The target is a minor tail protein from Pseudomonadota.

Target sequence: MPGTWKSRTRRNRSVLIKDPDATLDYGVDWSDYLEAGETLTMSSWSATPAGELALTGEANGASSASVVVAGGTRGRVYRLTNRVTTSAGRTDERSITIRVEHR

Starting nanobody, numbered sequentially along the chain: EVQLVESGGRLVRTGGSLRLSCAASGDISNIKYIGWFRQAPGKEREVVAEIRLSDDKRWHADFVKGRFTISRDNAKNTVYLQMNSLKPEDTAVYYCAAFEPLGDPILIPHWGQGTQVTVSS

Structure prediction before any mutation:
């Protein structure tokens, strides 16, 4: 059964736990980065190591970006990175760690 | 678990008006944003409007400013999209999404199933 994300830590070093058979949505909150009136205009996603996680359904709202994540090999750890461009022409990226294991 | 049900999509004439509803159920106490998104055939999903639940701060995409308004009824856990001066290019499936923080900066989106809006010439 598809599960929900689970966090192991709360201090900006959260590791998300994903069942290899699950398909889960993930997002990044950019609101603290954005200035008043500034919004996201572009968003892209990548994962390292490449070729194992399937990333689909990329979207962004005014202050958030999202992606659908599937796949992964049990026992492996991936770095999922969101790279954005803003209405002010600024670019930046944020990453989170995903550990794939049976829950 | 948070669940969202969109309603109100239908066929309307150019220049007409329509109000969409997004009813939220389950534990919504941890939701930070609710937004309206749309997807026309062959296009990427795009944000239309967004509301921050802590203070009802609203944002609207430029292509809908002056025409669409997001609002919320706190008592009914329902978010609305009032759509005025509709154009054929507004034809799309409209989705609401709720964004749940899971530790900074992580958001978990919860999507509704969508409601079809069709604007005829």
């Amino acid at each position: 059964m598809p599960g929900t994300w689970k966090s192991r830590t709360r201090r900006n070093r959260s590791v998300l736990i994903k069942d290899p058979d699950a398909t889960l949505d993930y997002g990044v909150d950019w609101s603290d980065y954005l200035e008043a009136g500034e919004t996201l205009t572009m968003s892209s996603w990548s994962a390292t190591p490449a070729g194992e996680l399937a990333l689909t359904g990329e979207a962004n709202g005014a202050s958030s970006a999202s992606v659908v994540v599937a796949g992964g090999t049990r026992g492996r750890v991936y770095r999922l990175t969101n790279r954005v461009t803003t209405s002010a022409g600024r670019t930046d990226e944020r990453s989170i760690t995903i550990r794939v294991e049976h829950r | 678990e948070v669940q969202l049900v969109e309603s109100g999509g239908r066929l309307v004439r150019t220049g007409g008006s329509l109000r969409l509803s997004c009813a939220a159920s389950g534990d919504i106490s941890n939701i930070k944003y609710i937004g309206w998104f749309r997807q026309a055939p062959g296009k990427e999903r795009e944000v239309v409007a967004e509301i921050r639940l802590s203070d009802d701060k609203r944002w609207h995409a430029d292509f809908v400013k002056g025409r669409f308004t997001i609002s919320r009824d706190n008592a009914k856990n329902t978010v609305y999209l009032q759509m005025n001066s509709l154009k054929p290019e507004d034809t799309a499936v409209y989705y609401c999404a709720a964004f749940e923080p899971l530790g900074d900066p992580i958001l978990i989106p919860h999507w509704g199933q969508g409601t079809q809006v069709t604007v005829s010439s």

All structures and outcomes here are predictions, with no binding measurements behind them.

## Round 1: Lys32Tyr

Tyrosine replaces Lys32 in the binder's CDR1. The lysine lies against target Asp29, forming a salt bridge with it, and hydrogen-bonds to target Ser31. The variant comes out far behind in the prediction, so the starting design remains the baseline. No reliable complex emerges to inspect. Losing the charge pair or adding a bulky ring could be responsible.

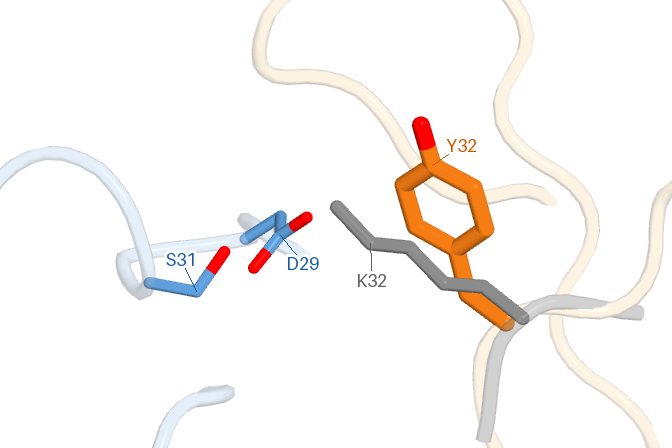
Lys32Tyr, with the old side chain in gray, the new one in orange, and target Asp29 and Ser31 in blue. Only one of the repeated predictions is pictured each time, with dashes for its possible hydrogen bonds; the description keeps to bonds found in a majority of the models.

## Round 2: Glu50Val

Binder Glu50, in CDR2, hydrogen-bonds to the backbone of Ala62 in a target loop. With valine in its place, the design comes out far behind in the prediction and is dropped. Its placement on the target is uncertain. Valine is short and its side chain cannot hydrogen-bond, so the loop probably loses a polar anchor.

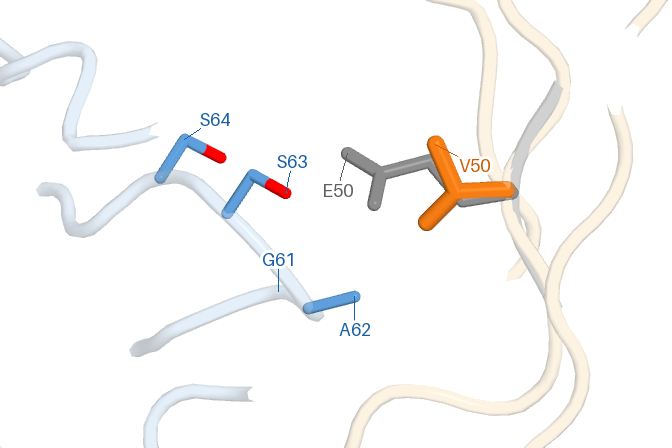
Glu50Val, overlaid on the baseline pose beside target Gly61, Ala62, Ser63 and Ser64.

## Round 3: Pro105Gly

Glycine replaces Pro105 in the binder's CDR3, where the proline rests against target Val28 and Arg94 and shares a backbone hydrogen bond with target Asp29. In the prediction this replacement comes out ahead, and it enters the baseline.

Gly105 keeps the backbone bond while giving up the ring's packing. Next to it, binder Asp104 no longer sits close to the like-charged target Asp32. A more flexible backbone may let the loop ease that repulsion while staying paired with the target strand.

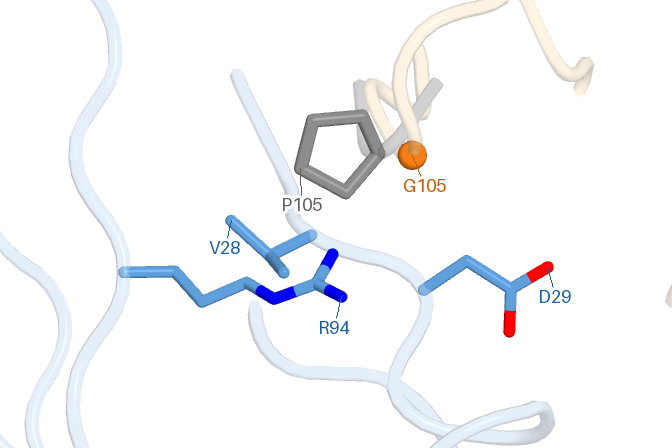
Pro105Gly with target Val28, Asp29 and Arg94.

## Round 4: Ile106Leu

Ile106 in CDR3, which contacts target Leu16 and Ile96, becomes leucine. The two designs come out about level in the prediction, and the baseline keeps isoleucine. Leucine meets the same residues and also reaches target Tyr26. This hydrophobic patch seems to accept either shape, with no evident reward for the added contact.

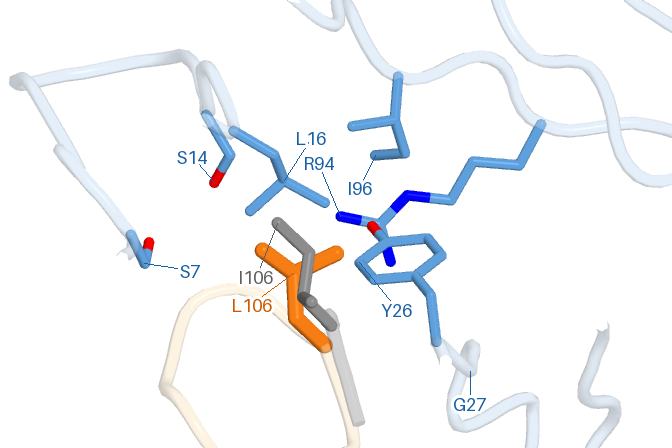
Ile106Leu among target residues including Leu16, Tyr26 and Ile96.

## Round 5: Glu50Met

Methionine takes the place of binder Glu50, which now both touches target Ala62 and bonds to its backbone. The result comes out far behind in the prediction, so glutamate stays. There is no dependable model of the new contacts. Methionine has a similar reach but no carboxylate, suggesting that length alone is insufficient here.

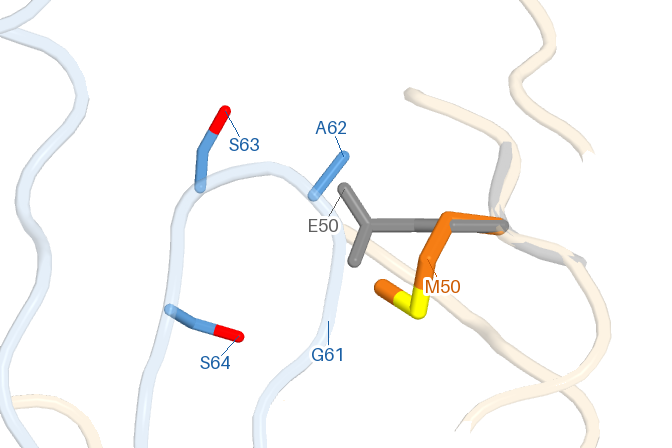
Glu50Met, superimposed on the baseline pose near target Gly61 through Ser64.

## Round 6: Pro109Leu

CDR3 residue Pro109, lying against Asp25 and Tyr26 on a target strand, is replaced by leucine. The variant comes out ahead in the prediction and becomes the baseline.

Leu109 retains contact with target Asp25 and trades Tyr26 for Ser66. Elsewhere, binder Tyr33 gains a hydrogen bond to target Ser63, and binder Glu44 gains one to the backbone of target Gly57. Binder Val47 shifts from target Asn60 and Gly61 to Ala59, which binder Phe37 releases. Leucine's longer reach and freer backbone may let the nanobody settle better across the target's strands.

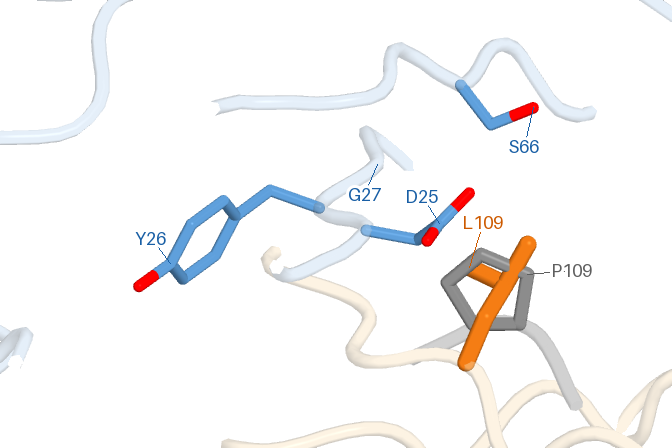
Pro109Leu beside target Asp25, Tyr26, Gly27 and Ser66.

## Round 7: Glu50Tyr

In this baseline, binder Glu50 hydrogen-bonds to target Ser64. A tyrosine replacement comes out far behind in the prediction and is set aside. The complex cannot be modelled with confidence. Although tyrosine can hydrogen-bond, its large neutral ring probably cannot stand in for a carboxylate, which valine and methionine also lack.

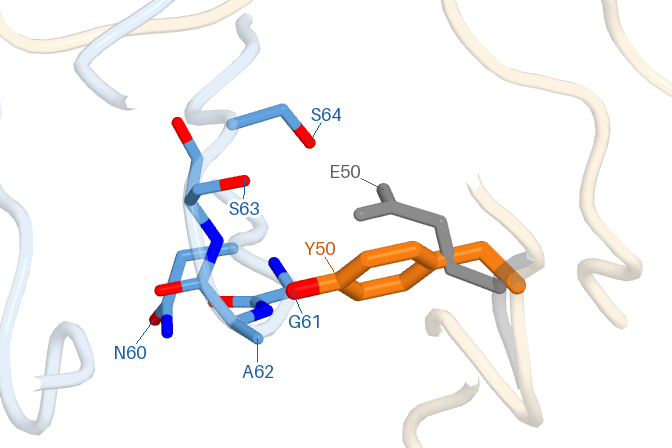
Glu50Tyr, placed on the baseline pose alongside target Asn60 through Ser64.

## Round 8: Ile108Arg

Arginine replaces CDR3 residue Ile108, which only grazes target Asp25. In the prediction the variant comes out behind, leaving the baseline unchanged.

Arg108 remains just as marginal to target Asp25 and forms no salt bridge. Binder Tyr33 switches a hydrogen bond from target Ser63 to Ser31 and leaves Ser64. Binder Glu44 loses its bond to target Gly57, while binder Val47 regains target Gly61. The cost may lie in these rearrangements, with the new charge offering nothing in return.

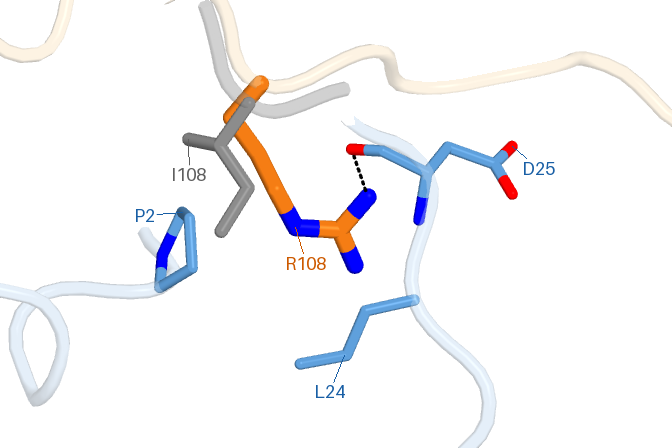
Ile108Arg with target Pro2, Leu24 and Asp25.

## Round 9: Phe99Gln

Phe99 in CDR3 sets its ring against target Ser64. Changed to glutamine, it gives a design that comes out far behind in the prediction and is not kept.

Gln99 hydrogen-bonds to the same serine, but binder Tyr33 loses its packing against target Asp29 and Ser64, and the framework contacts largely revert to their arrangement before round 6. The new polar bond apparently cannot compensate for a ring that fills space and may support Tyr33.

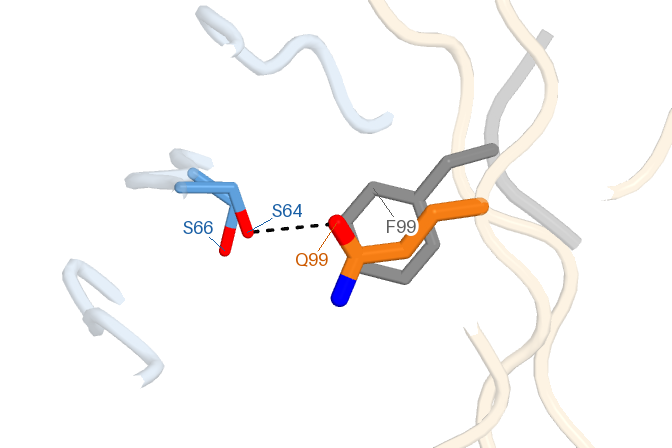
Phe99Gln near target Ser64 and Ser66.

## Round 10: Asp104Gln

Asp104 in CDR3, in only glancing contact with target Asn12 and Arg13, becomes glutamine. This replacement comes out behind in the prediction, and aspartate is retained. Gln104 brushes target Thr9, Ser14 and Arg94, while binder Ile106 picks up target Ser14. These light contacts do not readily explain the setback, though the longer side chain may fit less well.

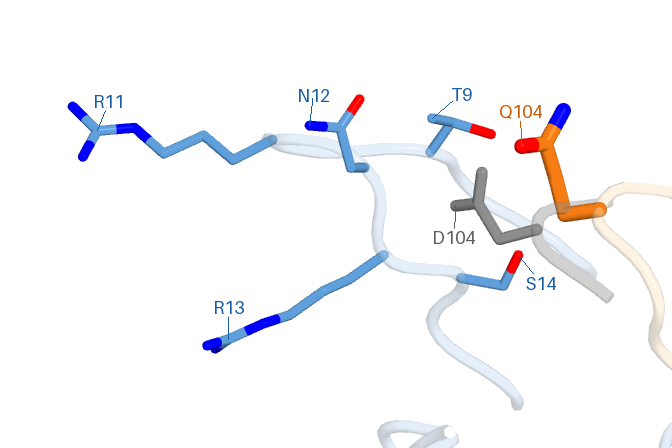
Asp104Gln with target Thr9 and Arg11 through Ser14.

## Round 11: Tyr33Asn

Asparagine replaces Tyr33 in CDR1. The tyrosine hydrogen-bonds to target Asp29 and Ser63 and lies against Asp29 and Ser64. The variant comes out far behind in the prediction, so the baseline stands.

Asn33 makes no consistent contact with the target. Binder Lys32 also loses its packing against target Asp29, binder Glu44 loses its bond, and binder Val47 shifts along the target loop. Asparagine is probably too short to bridge the strand and loop that tyrosine joins.

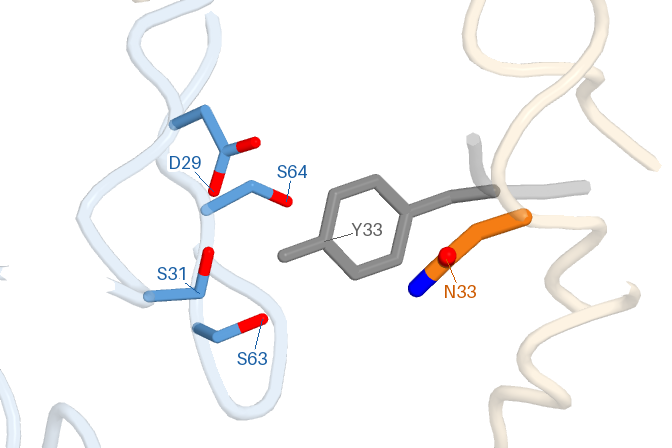
Tyr33Asn with target Asp29, Ser31, Ser63 and Ser64.

## Round 12: Asp104Gly

Glycine removes the side chain of binder Asp104, which skims target Asn12 and Arg13. The design comes out behind in the prediction and is discarded. Gly104 does form a hydrogen bond from its backbone to target Arg94, so the contacts alone do not account for the result. Consecutive glycines at binder positions 103 to 105 may leave CDR3 too loose.

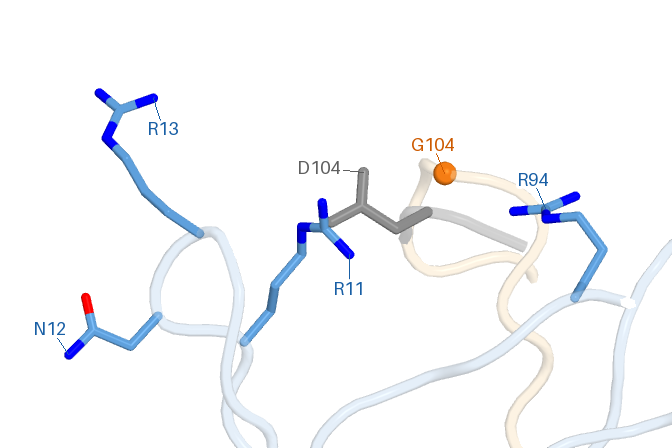
Asp104Gly beside target Arg11, Asn12, Arg13 and Arg94.

## Round 13: Pro101Ser

Pro101 in CDR3 has no persistent contact with the target. With serine there, the design comes out ahead in the prediction and is carried forward as the baseline.

Ser101 has no lasting target contact either. Instead, binder Arg52 gains a hydrogen bond to target Ser63, and binder Leu102 meets target Leu16. Binder Lys32 gives up its packing against target Asp29 and its bond to Ser31, and binder Glu44 releases target Gly57. The benefit is presumably indirect: removing proline may let the loop bring Leu102 onto the hydrophobic patch.

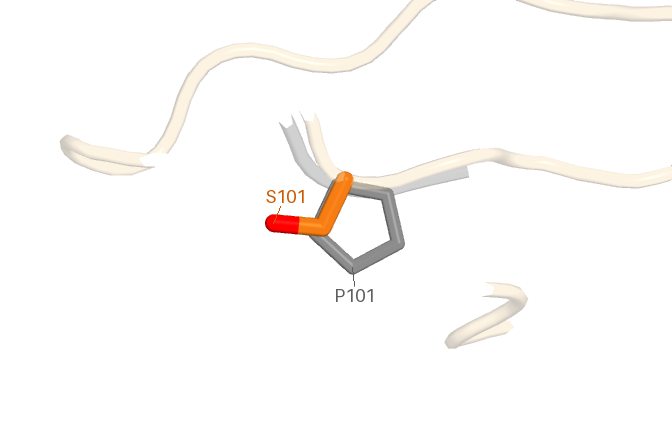
Pro101Ser, with no target residue near enough to be drawn.

## Round 14: Phe99Ile

Isoleucine replaces binder Phe99, which still rests against target Ser64. In the prediction it comes out far behind, and phenylalanine stays.

Ile99 fails to hold a target contact, binder Tyr33 again loses its packing against target Asp29 and Ser64, and binder Val47 leaves target Ala59. New contacts from binder Lys32, Ile106 and Ile108 do not make up the difference. Since both a polar and an aliphatic replacement disturb Tyr33, the ring's size and shape probably matter beyond its hydrophobicity.

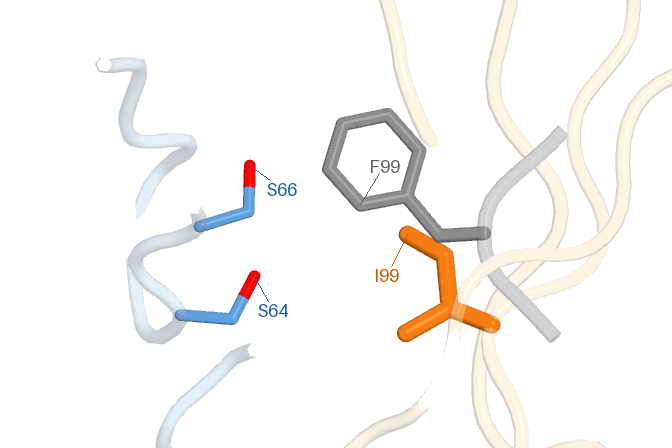
Phe99Ile with target Ser64 and Ser66.

## Round 15: Ile108Tyr

Binder Ile108, still at the fringe of target Asp25, becomes tyrosine. The variant comes out roughly even in the prediction and is not adopted. Tyr108 lies against target Leu24 and Tyr26. There appears to be room for a ring here, but the added packing brings no clear predicted gain.

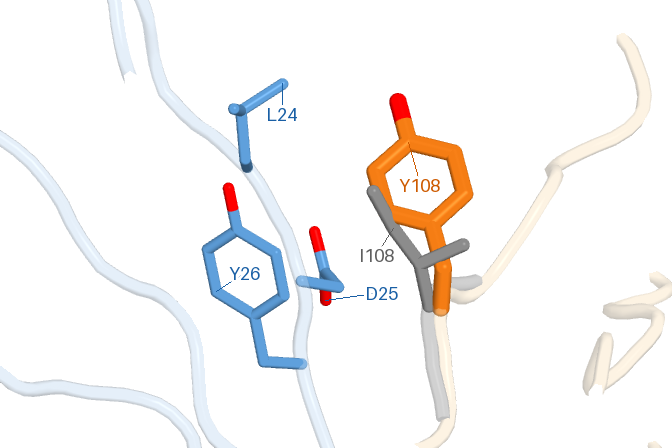
Ile108Tyr alongside target Leu24, Asp25 and Tyr26.

## Round 16: Asp104Asn

Binder Asp104 now hydrogen-bonds to target Ser14 and, through its backbone, to target Arg94. Its replacement by asparagine comes out about level in the prediction, so the baseline keeps aspartate. Asn104 preserves only the backbone bond. Side-chain size may matter more than charge here, although glutamine and glycine are compared with an earlier baseline.

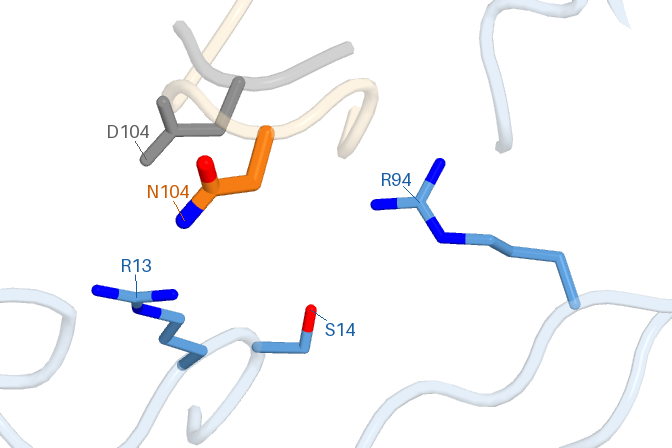
Asp104Asn with target Arg13, Ser14 and Arg94.

## The resulting design

The best design overall carries Pro101Ser, Pro105Gly and Pro109Leu. It comes out far ahead of the start in the prediction, and its interface is modelled with confidence.

Final sequence: EVQLVESGGRLVRTGGSLRLSCAASGDISNIKYIGWFRQAPGKEREVVAEIRLSDDKRWHADFVKGRFTISRDNAKNTVYLQMNSLKPEDTAVYYCAAFESLGDGILILHWGQGTQVTVSS

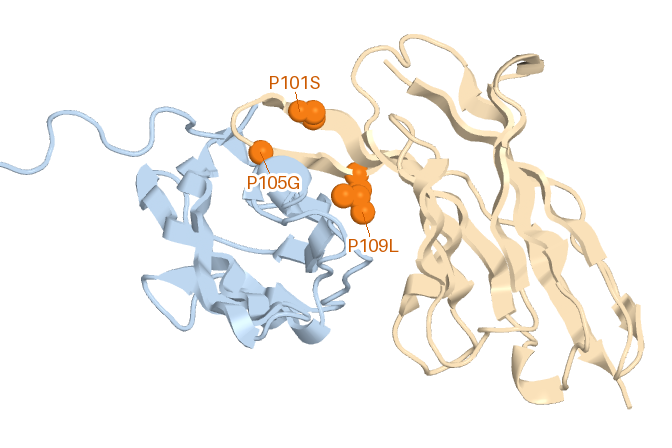
The whole final complex, with the target in pale blue, the binder in pale orange, and side chains that differ from the start as orange spheres.

## What the predictions favor

The predictions favor a CDR3 that runs along the target strand from Asp25 to Asp29. Binder Gly105, Leu107 and Leu109 pair backbone to backbone with target Asp29, Gly27 and Asp25, respectively. Serine at binder position 101, glycine at 105 and leucine at 109 are each preferred to proline, probably because they let the loop adapt. Flexibility does not help everywhere: position 104 does better with a short polar side chain, aspartate or asparagine.

Aliphatic side chains suit the target's Leu16 and Ile96 patch, which binder Leu102 and Ile106 cover, with leucine serving about as well at 106. Binder Arg45 and Trp111 supply polar partners for target Asp25, though neither is varied here.

Around target Ala62 to Ser64, the modelled preferences are strict: tyrosine at binder position 33 for reach and hydrogen bonding, glutamate at 50 as a polar anchor, and phenylalanine at 99 for aromatic packing. The predictions argue against shrinking either ring or exchanging that glutamate for a hydrophobic or aromatic residue. They also disfavor tyrosine at binder position 32, glycine or glutamine at 104, and arginine at 108.